Q: What is the target, and where is its site? These are the starting sequences.

Target: MNQITLKEYVKEHGQVRAGAALGVTQIAISKALRAGREIFVVISEEGTVSAFENKAFPSKRRSDETRA

Antibody Fv: VH: QVQLQQSGPRLVRPSQTLSLTCAISGDSINSRNVLWSWIRQSPSRGLEWLGRTGDFYFDDNDYAVSVKSRITVNPDTSRNQFTLQLNSVTPEDTALYYCARLKVDESGIVFDYWGQGTLVTVSS VL: QSALTQPASVSGSPGQSITISCTGTSSDTGGHDSVSWYQQHPDKAPKVLLYDGSKRASGVSSRFSGSKSGNTASLTISGLQAEDQADYHCSSDTDDHETVFGGGTKLTVL

A model of the two together, with the target as the first chain:
Amino acid sequence: MNQITLKEYVKEHGQVRAGAALGVTQIAISKALRAGREIFVVISEEGTVSAFENKAFPSKRRSDETRA
Amino acid sequence: QVQLQQSGPRLVRPSQTLSLTCAISGDSINSRNVLWSWIRQSPSRGLEWLGRTGDFYFDDNDYAVSVKSRITVNPDTSRNQFTLQLNSVTPEDTALYYCARLKVDESGIVFDYWGQGTLVTVSS
Amino acid sequence: QSALTQPASVSGSPGQSITISCTGTSSDTGGHDSVSWYQQHPDKAPKVLLYDGSKRASGVSSRFSGSKSGNTASLTISGLQAEDQADYHCSSDTDDHETVFGGGTKLTVL
């Protein structure tokens, strides 16, 4: 299992391919990087790509969190 | 085939809230690689992008700076539709309003489906 | 106001070729491969013609082609036909992910 930052993953693959691998738009990838979100990309032994985000506890309120 | 069907009042008084609805058929509001947008058109300003949804569960909405203090776009997954709310309208908000799907993938970024348009007049 | 500059109008005769320009600055548009073009007939919603600078949308005639040079994108219509009489809009996204449109170009077919 391999874990790298979203910034490192995008440097290697670009925003479009990073978005495709994570199931979001390249717009969302760009915005996340500009905001400095602490996101890590996990590559399984099978090559499956997923991600998680570290958030402070307690978390700050985000404008769209209730949408999900 | 994707269709966007608009509805909402066509006359709004100044200082009130303009509310429009865009109902989606042939696609899901939370489909990947698409975002949902509002655009308006007037003779003096041409086409003007107002805002769009962000990726569900990941990202915030985006709004044009010119309206950011007054606009809200609300997705409704249960009804497969999204709304525009524009507060404190003035006659300068009189325009033909469109909803549109923004396709965002490896091929590019494009408004590939548009609603039929709703002419909204802001007047006393 | 538009950050993308288009001519207000162009005209041509049936069978001719015409070109519509769309110019931004590098900071506003970047003259990006992300430029898209829309055709709008009177009382109709815009319809996508080209995206990513030059890719044709499904069902769009090969008479419509796109190119770019520096900060200028161009839409060329060859073999001009009466039904090509419409408004044409270019669009691009800014680095801040706002969408901008050109002011529009009215094409008249004489």
């Amino acid at each position: 299992m391999n874990q790298i930052t979203l910034k490192e993953y995008v440097k290697e693959h670009g925003q479009v391919r990073a978005g495709a691998a994570l199931g979001v738009t390249q717009i969302a990838i760009s915005k996340a990087l500009r905001a400095g979100r602490e996101i890590f990309v996990v590559i399984s032994e099978e090559g499956t790509v997923s991600a998680f985000e570290n958030k402070a506890f307690p978390s700050k309120r985000r404008s769209d969190e209730t949408r999900a | 085939q994707v269709q966007l069907q608009q509805s909402g009042p066509r006359l709004v008084r100044p200082s009130q809230t303009l509310s429009l609805t865009c109902a989606i058929s042939g696609d899901s509001i939370n489909s990947r690689n698409v975002l949902w947008s509002w655009i308006r058109q007037s003779p003096s300003r041409g086409l003007e992008w107002l805002g769009r949804t962000g990726d569900f569960y990941f990202d915030d909405n985006d709004y044009a700076v010119s309206v950011k203090s007054r606009i809200t776009v609300n997705p409704d997954t249960s009804r497969n539709q999204f709304t525009l709310q524009l507060n404190s309208v003035t006659p300068e908000d009189t325009a033909l309003y469109y909803c549109a799907r923004l396709k965002v993938d490896e091929s590019g970024i494009v408004f590939d489906y548009w609603g039929q348009g709703t002419l909204v007049t802001v007047s006393s | 106001q538009s950050a993308l500059t288009q001519p207000a109008s162009v005209s041509g005769s049936p069978g001719q070729s015409i070109t519509i320009s769309c110019t931004g600055t590098s900071s506003d548009t970047g003259g990006h491969d992300s430029v898209s073009w829309y055709q709008q007939h009177p009382d109709k919603a815009p319809k996508v013609l080209l995206y990513d600078g030059s890719k044709r949308a499904s069902g769009v005639s090969s008479r419509f082609s796109g190119s770019k040079s520096g900060n200028t994108a161009s839409l060329t219509i060859s073999g001009l036909q009466a039904e090509d009489q419409a408004d044409y809009h270019c669009s691009s996204d800014t680095d801040d992910h706002e969408t901008v449109f050109g002011g529009g170009t009215k094409l008249t077919v004489l």

A: It is a Cro/CI family transcriptional regulator from Enterobacteriaceae. The largely helical site includes nonpolar V24, I27 and A28, polar T25 and Q26, and basic K31, R34 and R37. Numbering is sequential along each chain. All structures and binding effects here are computed, with no assay behind them.

Q: How does light-chain D to T at position 96 compare with the start?

A: Predicted affinity matches closely, so the start remains the running best. Threonine gives up a salt bridge with target R34, which suggests that bridge contributes little.

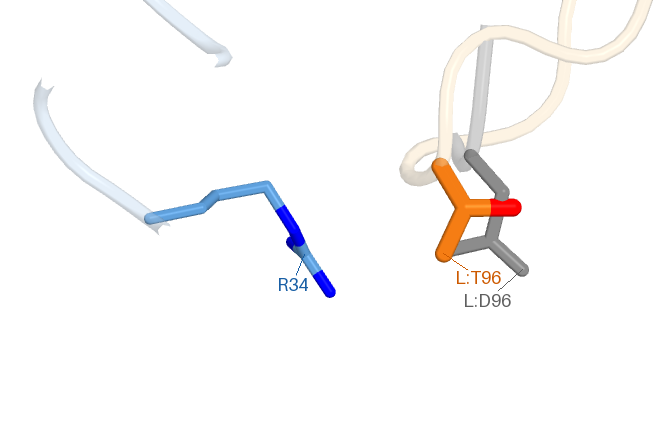
Light-chain D to T at position 96 beside target R34, with the old side chain gray, the new orange and the target blue. Throughout, dashed lines are the polar contacts of just the one model drawn; the text goes by what most predictions agree on, which may be fewer bonds.

Q: Are heavy-chain F to D at position 58, D to R at 59 and L to W at 102 together an improvement?

A: No, a predicted step backward. Heavy-chain F58 rests against target V24, D59 pairs with target K31, and L102 grazes target I27. The variant cannot be placed reliably, but losing a ring and facing lysine with arginine are plausible costs.

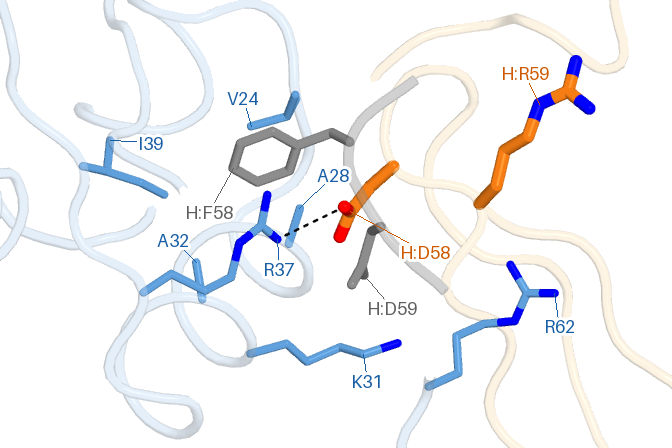
Heavy-chain F to D at position 58 and D to R at 59, near target V24, A28 and K31.

Q: Should heavy-chain R to K at position 52 with D to S at 59 bind worse?

A: Yes, the prediction is worse. Heavy-chain R52 only brushes target I27, while serine cannot reproduce D59's salt bridge with target K31. That lost charge is a suspect, though the new pose is uncertain.

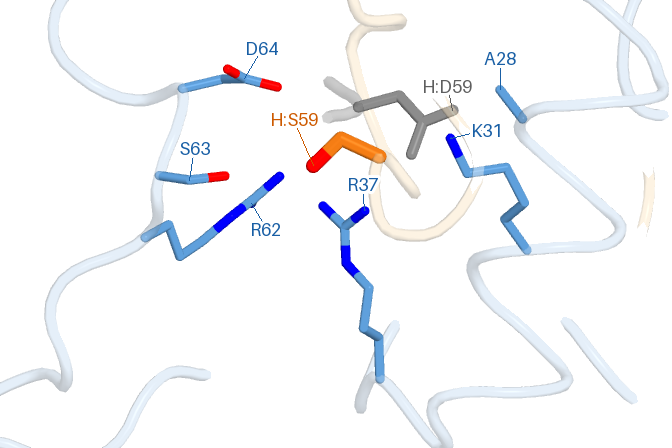
Heavy-chain D to S at position 59, overlaid on the earlier pose near target A28 and K31.

Q: What's light-chain D to E at position 96 likely to do?

A: Nothing much to predicted binding. Glutamate keeps the charge but hardly reaches target R34. As with threonine, the salt bridge appears dispensable.

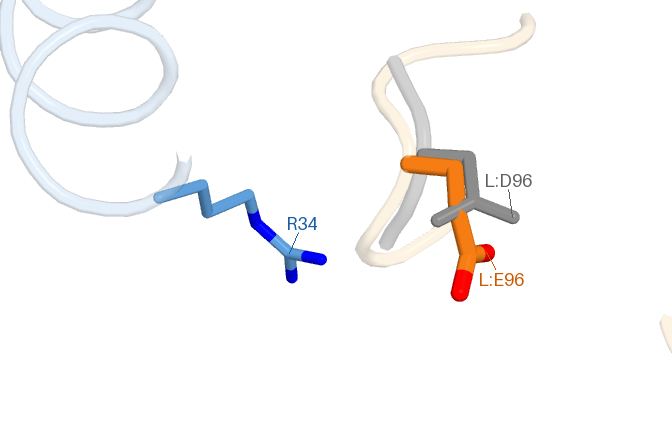
Light-chain D to E at position 96 beside target R34.

Q: Does heavy-chain E to L at position 106 give a stronger binder?

A: No, it is predicted to be weaker. The glutamate only skims target V16, and leucine's placement is uncertain, so the contacts don't explain this.

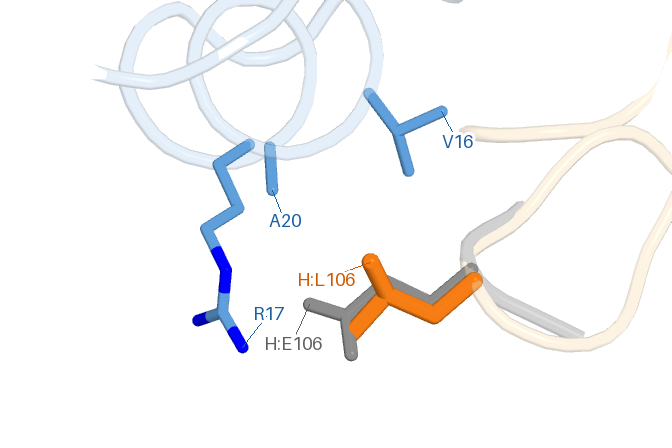
Heavy-chain E to L at position 106, near target V16, R17 and A20.

Q: Do heavy-chain D to Q at position 55 and D to N at 105 impair binding?

A: Yes, modelled binding is impaired. Heavy-chain D55 nestles against target V24 and A28 and hydrogen-bonds to T25's side chain and backbone. Heavy-chain D105 bonds to target Q26 through its own backbone, which asparagine could also do. Position 55 therefore seems the likelier cause, though no dependable pose confirms it.

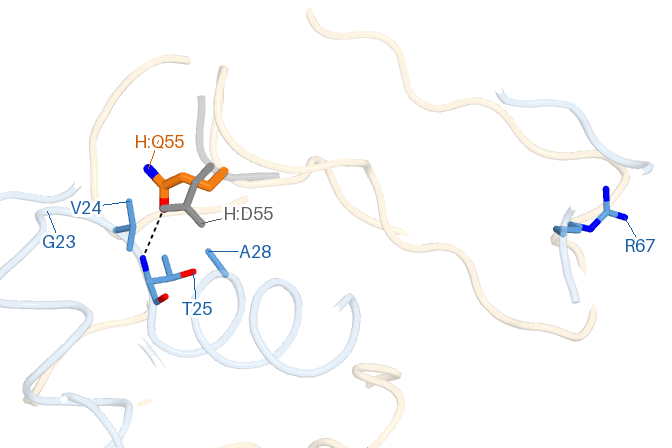
Heavy-chain D to Q at position 55, near target V24, T25 and A28.

Q: How do heavy-chain D to L at position 55, Y to F at 57 and D to S at 59 compare with the running best?

A: Together they fall far short in predicted affinity. Heavy-chain Y57 has no consistent contact, but the other replacements remove the groups that bond to target T25 and K31. The geometry is unresolved; losing both attachments may explain the large drop.

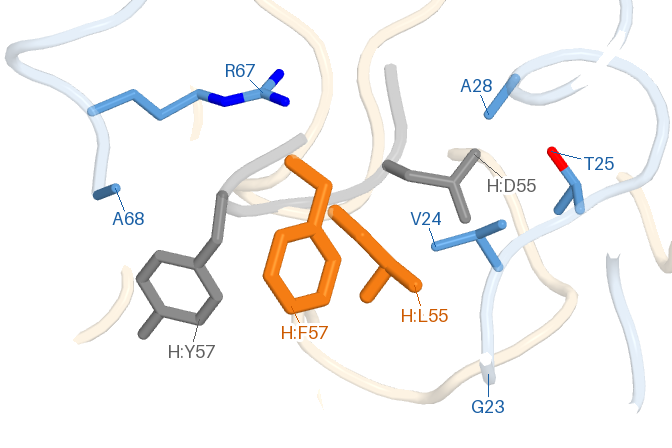
Heavy-chain D to L at position 55 and Y to F at 57, overlaid on the earlier pose near target V24 and T25.

Q: Is light-chain D to L at position 93 an improvement?

A: Yes, a predicted improvement, and it becomes the running best. Aspartate makes no lasting contact, whereas leucine lies against target I27, probably giving that nonpolar side chain a suitable partner. Light-chain H97 also gains contact with target R34, while heavy-chain D60 loses its salt bridge with target R62.

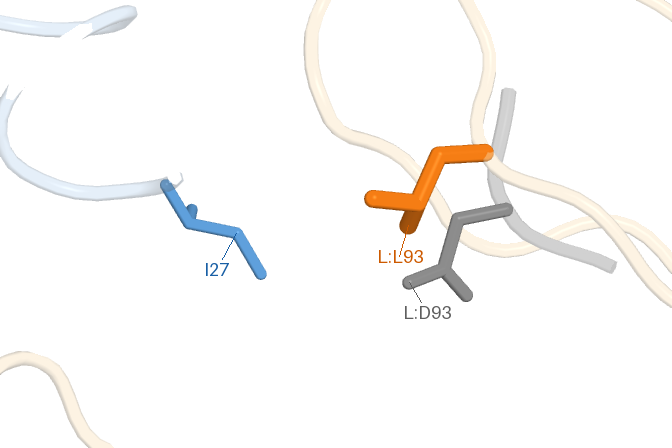
Light-chain D to L at position 93 beside target I27.

Q: Should heavy-chain F to Y at position 56, with light-chain L to W at 93 and H to D at 97, bind worse?

A: Yes, it is predicted to be far worse. Heavy-chain F56 contacts target R67. Both light-chain residues touch target I27, and the histidine also meets target K31 and R34 and hydrogen-bonds to S30. Tryptophan may crowd this patch and aspartate may cover it poorly, but the variant has no trustworthy pose.

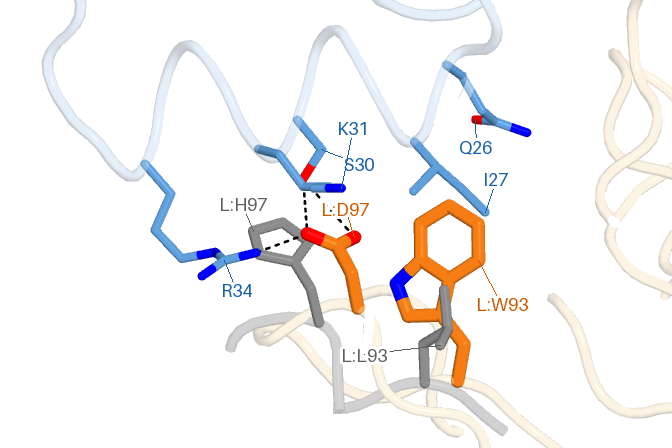
Light-chain L to W at position 93 and H to D at 97, near target I27, S30, K31 and R34.

Q: What's heavy-chain D to R at position 59 likely to do alone?

A: It is expected to diminish binding. Aspartate touches target A28 and pairs with K31; arginine holds neither, plausibly because like charges repel. The pose shifts: heavy-chain D60 picks up a salt bridge with target K31, and light-chain H97 leaves target R34.

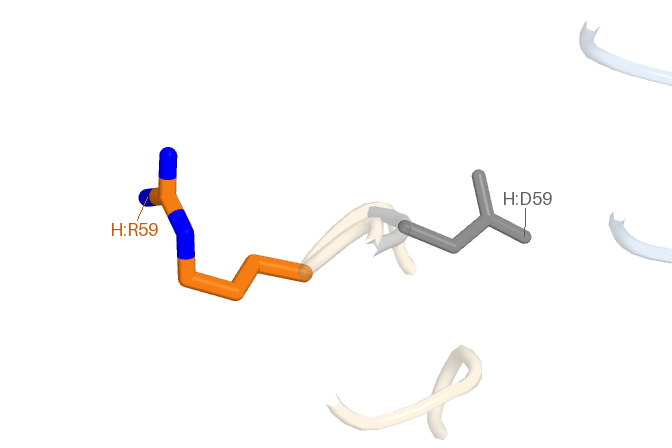
Heavy-chain D to R at position 59, with the old binder overlaid on the new pose.

Q: Do heavy-chain V to I at position 104 and light-chain D to G at 95 give a stronger binder?

A: No, the prediction is weaker. Isoleucine keeps valine's contacts with target T25 and I27 but loses Q26. Glycine preserves the backbone hydrogen bond to target R34, though it may loosen the loop. Either could be responsible, despite new contacts from heavy-chain F58 and E106 to target R37 and V16.

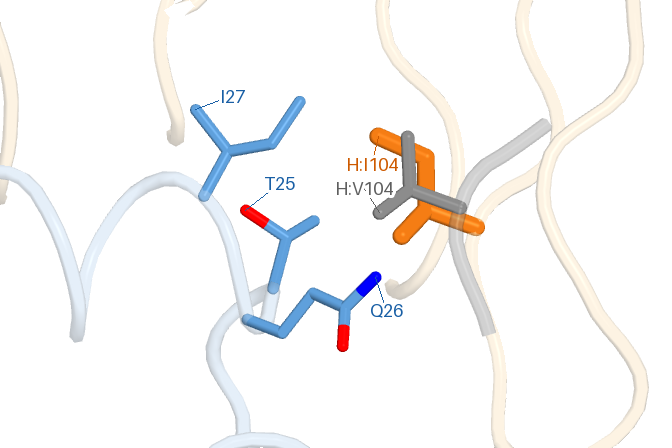
Heavy-chain V to I at position 104, near target T25, Q26 and I27.

Q: Do heavy-chain R to Q at position 32 and F to W at 58, with light-chain T to Q at 29, impair binding?

A: Yes, computed binding suffers. Tryptophan keeps the contacts with target V24 and R37 and adds I39, while the other two positions hardly engage the target before or after. The contacts offer no clear explanation.

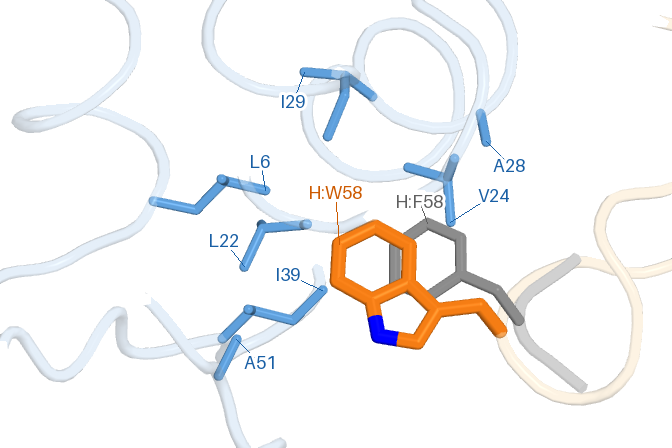
Heavy-chain F to W at position 58, near target V24, A28 and I39.

Q: How does heavy-chain D to E at position 59 compare with the running best?

A: Its predicted affinity falls short. Glutamate retains target A28 and K31 and adds a salt bridge with R37, but the pose shifts. Charge alone seems insufficient; aspartate's shorter reach probably matters too.

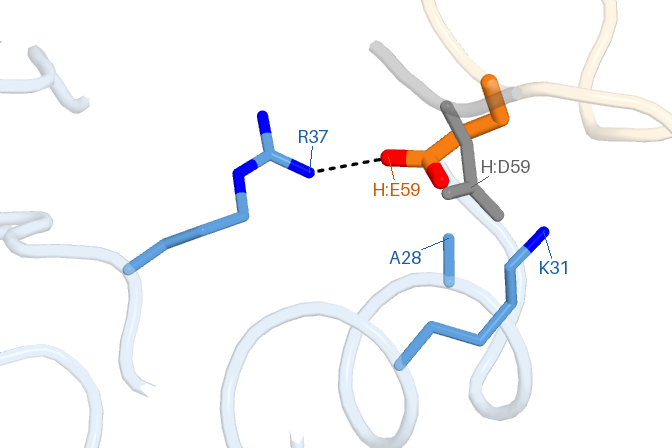
Heavy-chain D to E at position 59, near target A28, K31 and R37.

Q: Is heavy-chain N to Y at position 33 with light-chain G to V at 53 an improvement?

A: Yes, predicted binding improves, and both carry forward. Asparagine only grazes target T25, whereas tyrosine's broad ring covers the loop of G23, V24 and T25. Light-chain position 53 stays out of contact, and H97 loses target R34. Tyrosine is the likelier contributor, but this trial doesn't isolate it.

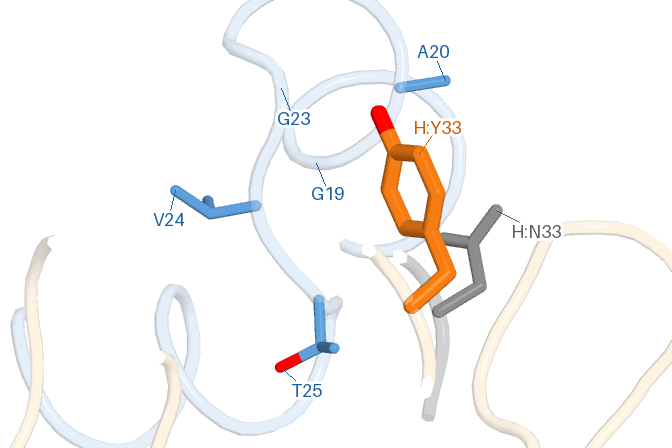
Heavy-chain N to Y at position 33, near target G23, V24 and T25.

Q: Should heavy-chain F to Y at position 58 with D to E at 59 bind worse?

A: Yes, far worse by prediction. In the running best, phenylalanine sits among target V24, A28, R37 and I39; tyrosine merely brushes R37. Glutamate loses aspartate's hold on target A28 and K31, and heavy-chain D105 loses its bond to target Q26. A hydroxyl in a mostly nonpolar pocket may compound the longer acid's cost.

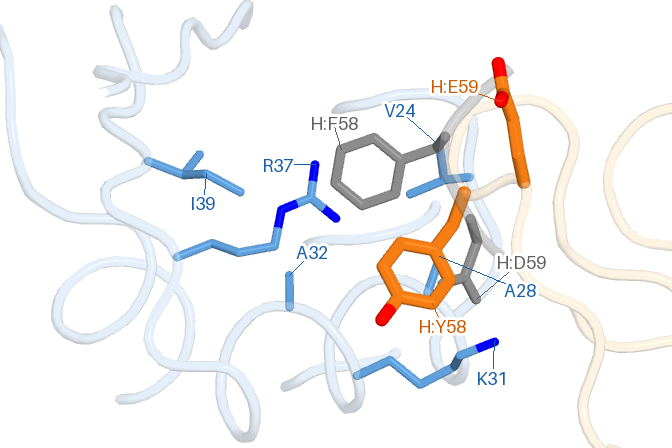
Heavy-chain F to Y at position 58 and D to E at 59, near target V24, K31, R37 and I39.

Q: What are heavy-chain Y to G at position 57 and V to D at 104, with light-chain T to I at 29, likely to do?

A: They are expected to enhance binding, and all three join the running best. Aspartate keeps valine's contacts with target T25, Q26 and I27 and adds hydrogen bonds to the Q26 and I27 backbone. These begin a helix, where exposed amides often suit a carboxylate. The other two positions make no regular contact, though they may still contribute. Light-chain H97 regains target R34, and heavy-chain D59 loses target A28.

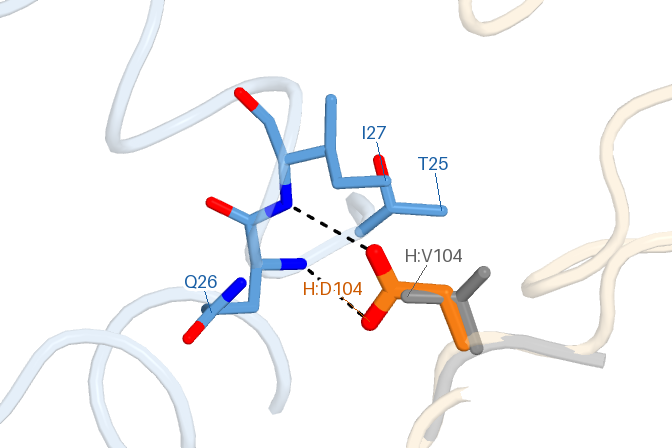
Heavy-chain V to D at position 104, near target T25, Q26 and I27.

Q: Do heavy-chain R to K at position 32, E to Y at 106 and I to N at 109 give a stronger binder?

A: No, it is modelled as weaker. Lysine settles against target G23, and heavy-chain D59 regains target A28. However, tyrosine keeps target V16 while losing A20, and asparagine gives up isoleucine's contact with target Q26. Those losses may outweigh the gains.

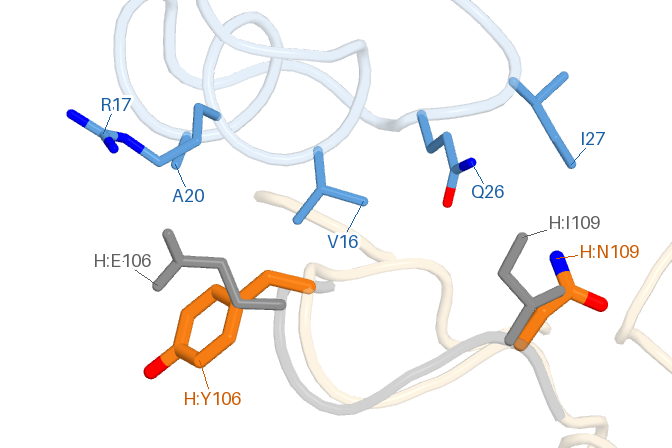
Heavy-chain E to Y at position 106 and I to N at 109, near target V16, A20 and Q26.

Q: Which design is best overall?

A: The one with heavy-chain Y33, G57 and D104 and light-chain I29, V53 and L93. It is predicted to bind far better than the start, with moderate confidence in its interface.

Its sequence: VH: QVQLQQSGPRLVRPSQTLSLTCAISGDSINSRYVLWSWIRQSPSRGLEWLGRTGDFGFDDNDYAVSVKSRITVNPDTSRNQFTLQLNSVTPEDTALYYCARLKDDESGIVFDYWGQGTLVTVSS VL: QSALTQPASVSGSPGQSITISCTGTSSDIGGHDSVSWYQQHPDKAPKVLLYDVSKRASGVSSRFSGSKSGNTASLTISGLQAEDQADYHCSSLTDDHETVFGGGTKLTVL

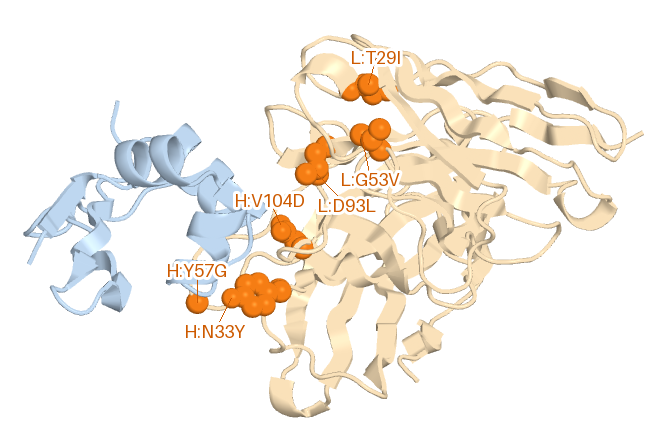
The final complex, with the target pale blue, the binder pale orange and side chains that differ from the start as orange spheres.

Q: What does this target want from a binder?

A: The predictions favor short acids at heavy-chain 55 for target T25, at 59 alongside D62 for target K31, and probably at 104 for the target's Q26 and I27 backbone. Around these, they favor close packing: heavy-chain Y33 over target G23 and V24, heavy-chain F58 against target V24 and A28, light-chain L93 on target I27, and light-chain H97 at target S30. Heavy-chain E106 appears worth keeping, while light-chain 96 tolerates threonine or glutamate.

They disfavor lengthening heavy-chain D59 or reversing its charge. Less certainly, since these replacements come in combinations, they also disfavor neutralizing heavy-chain D55, making heavy-chain F58 larger or more polar, and enlarging light-chain L93.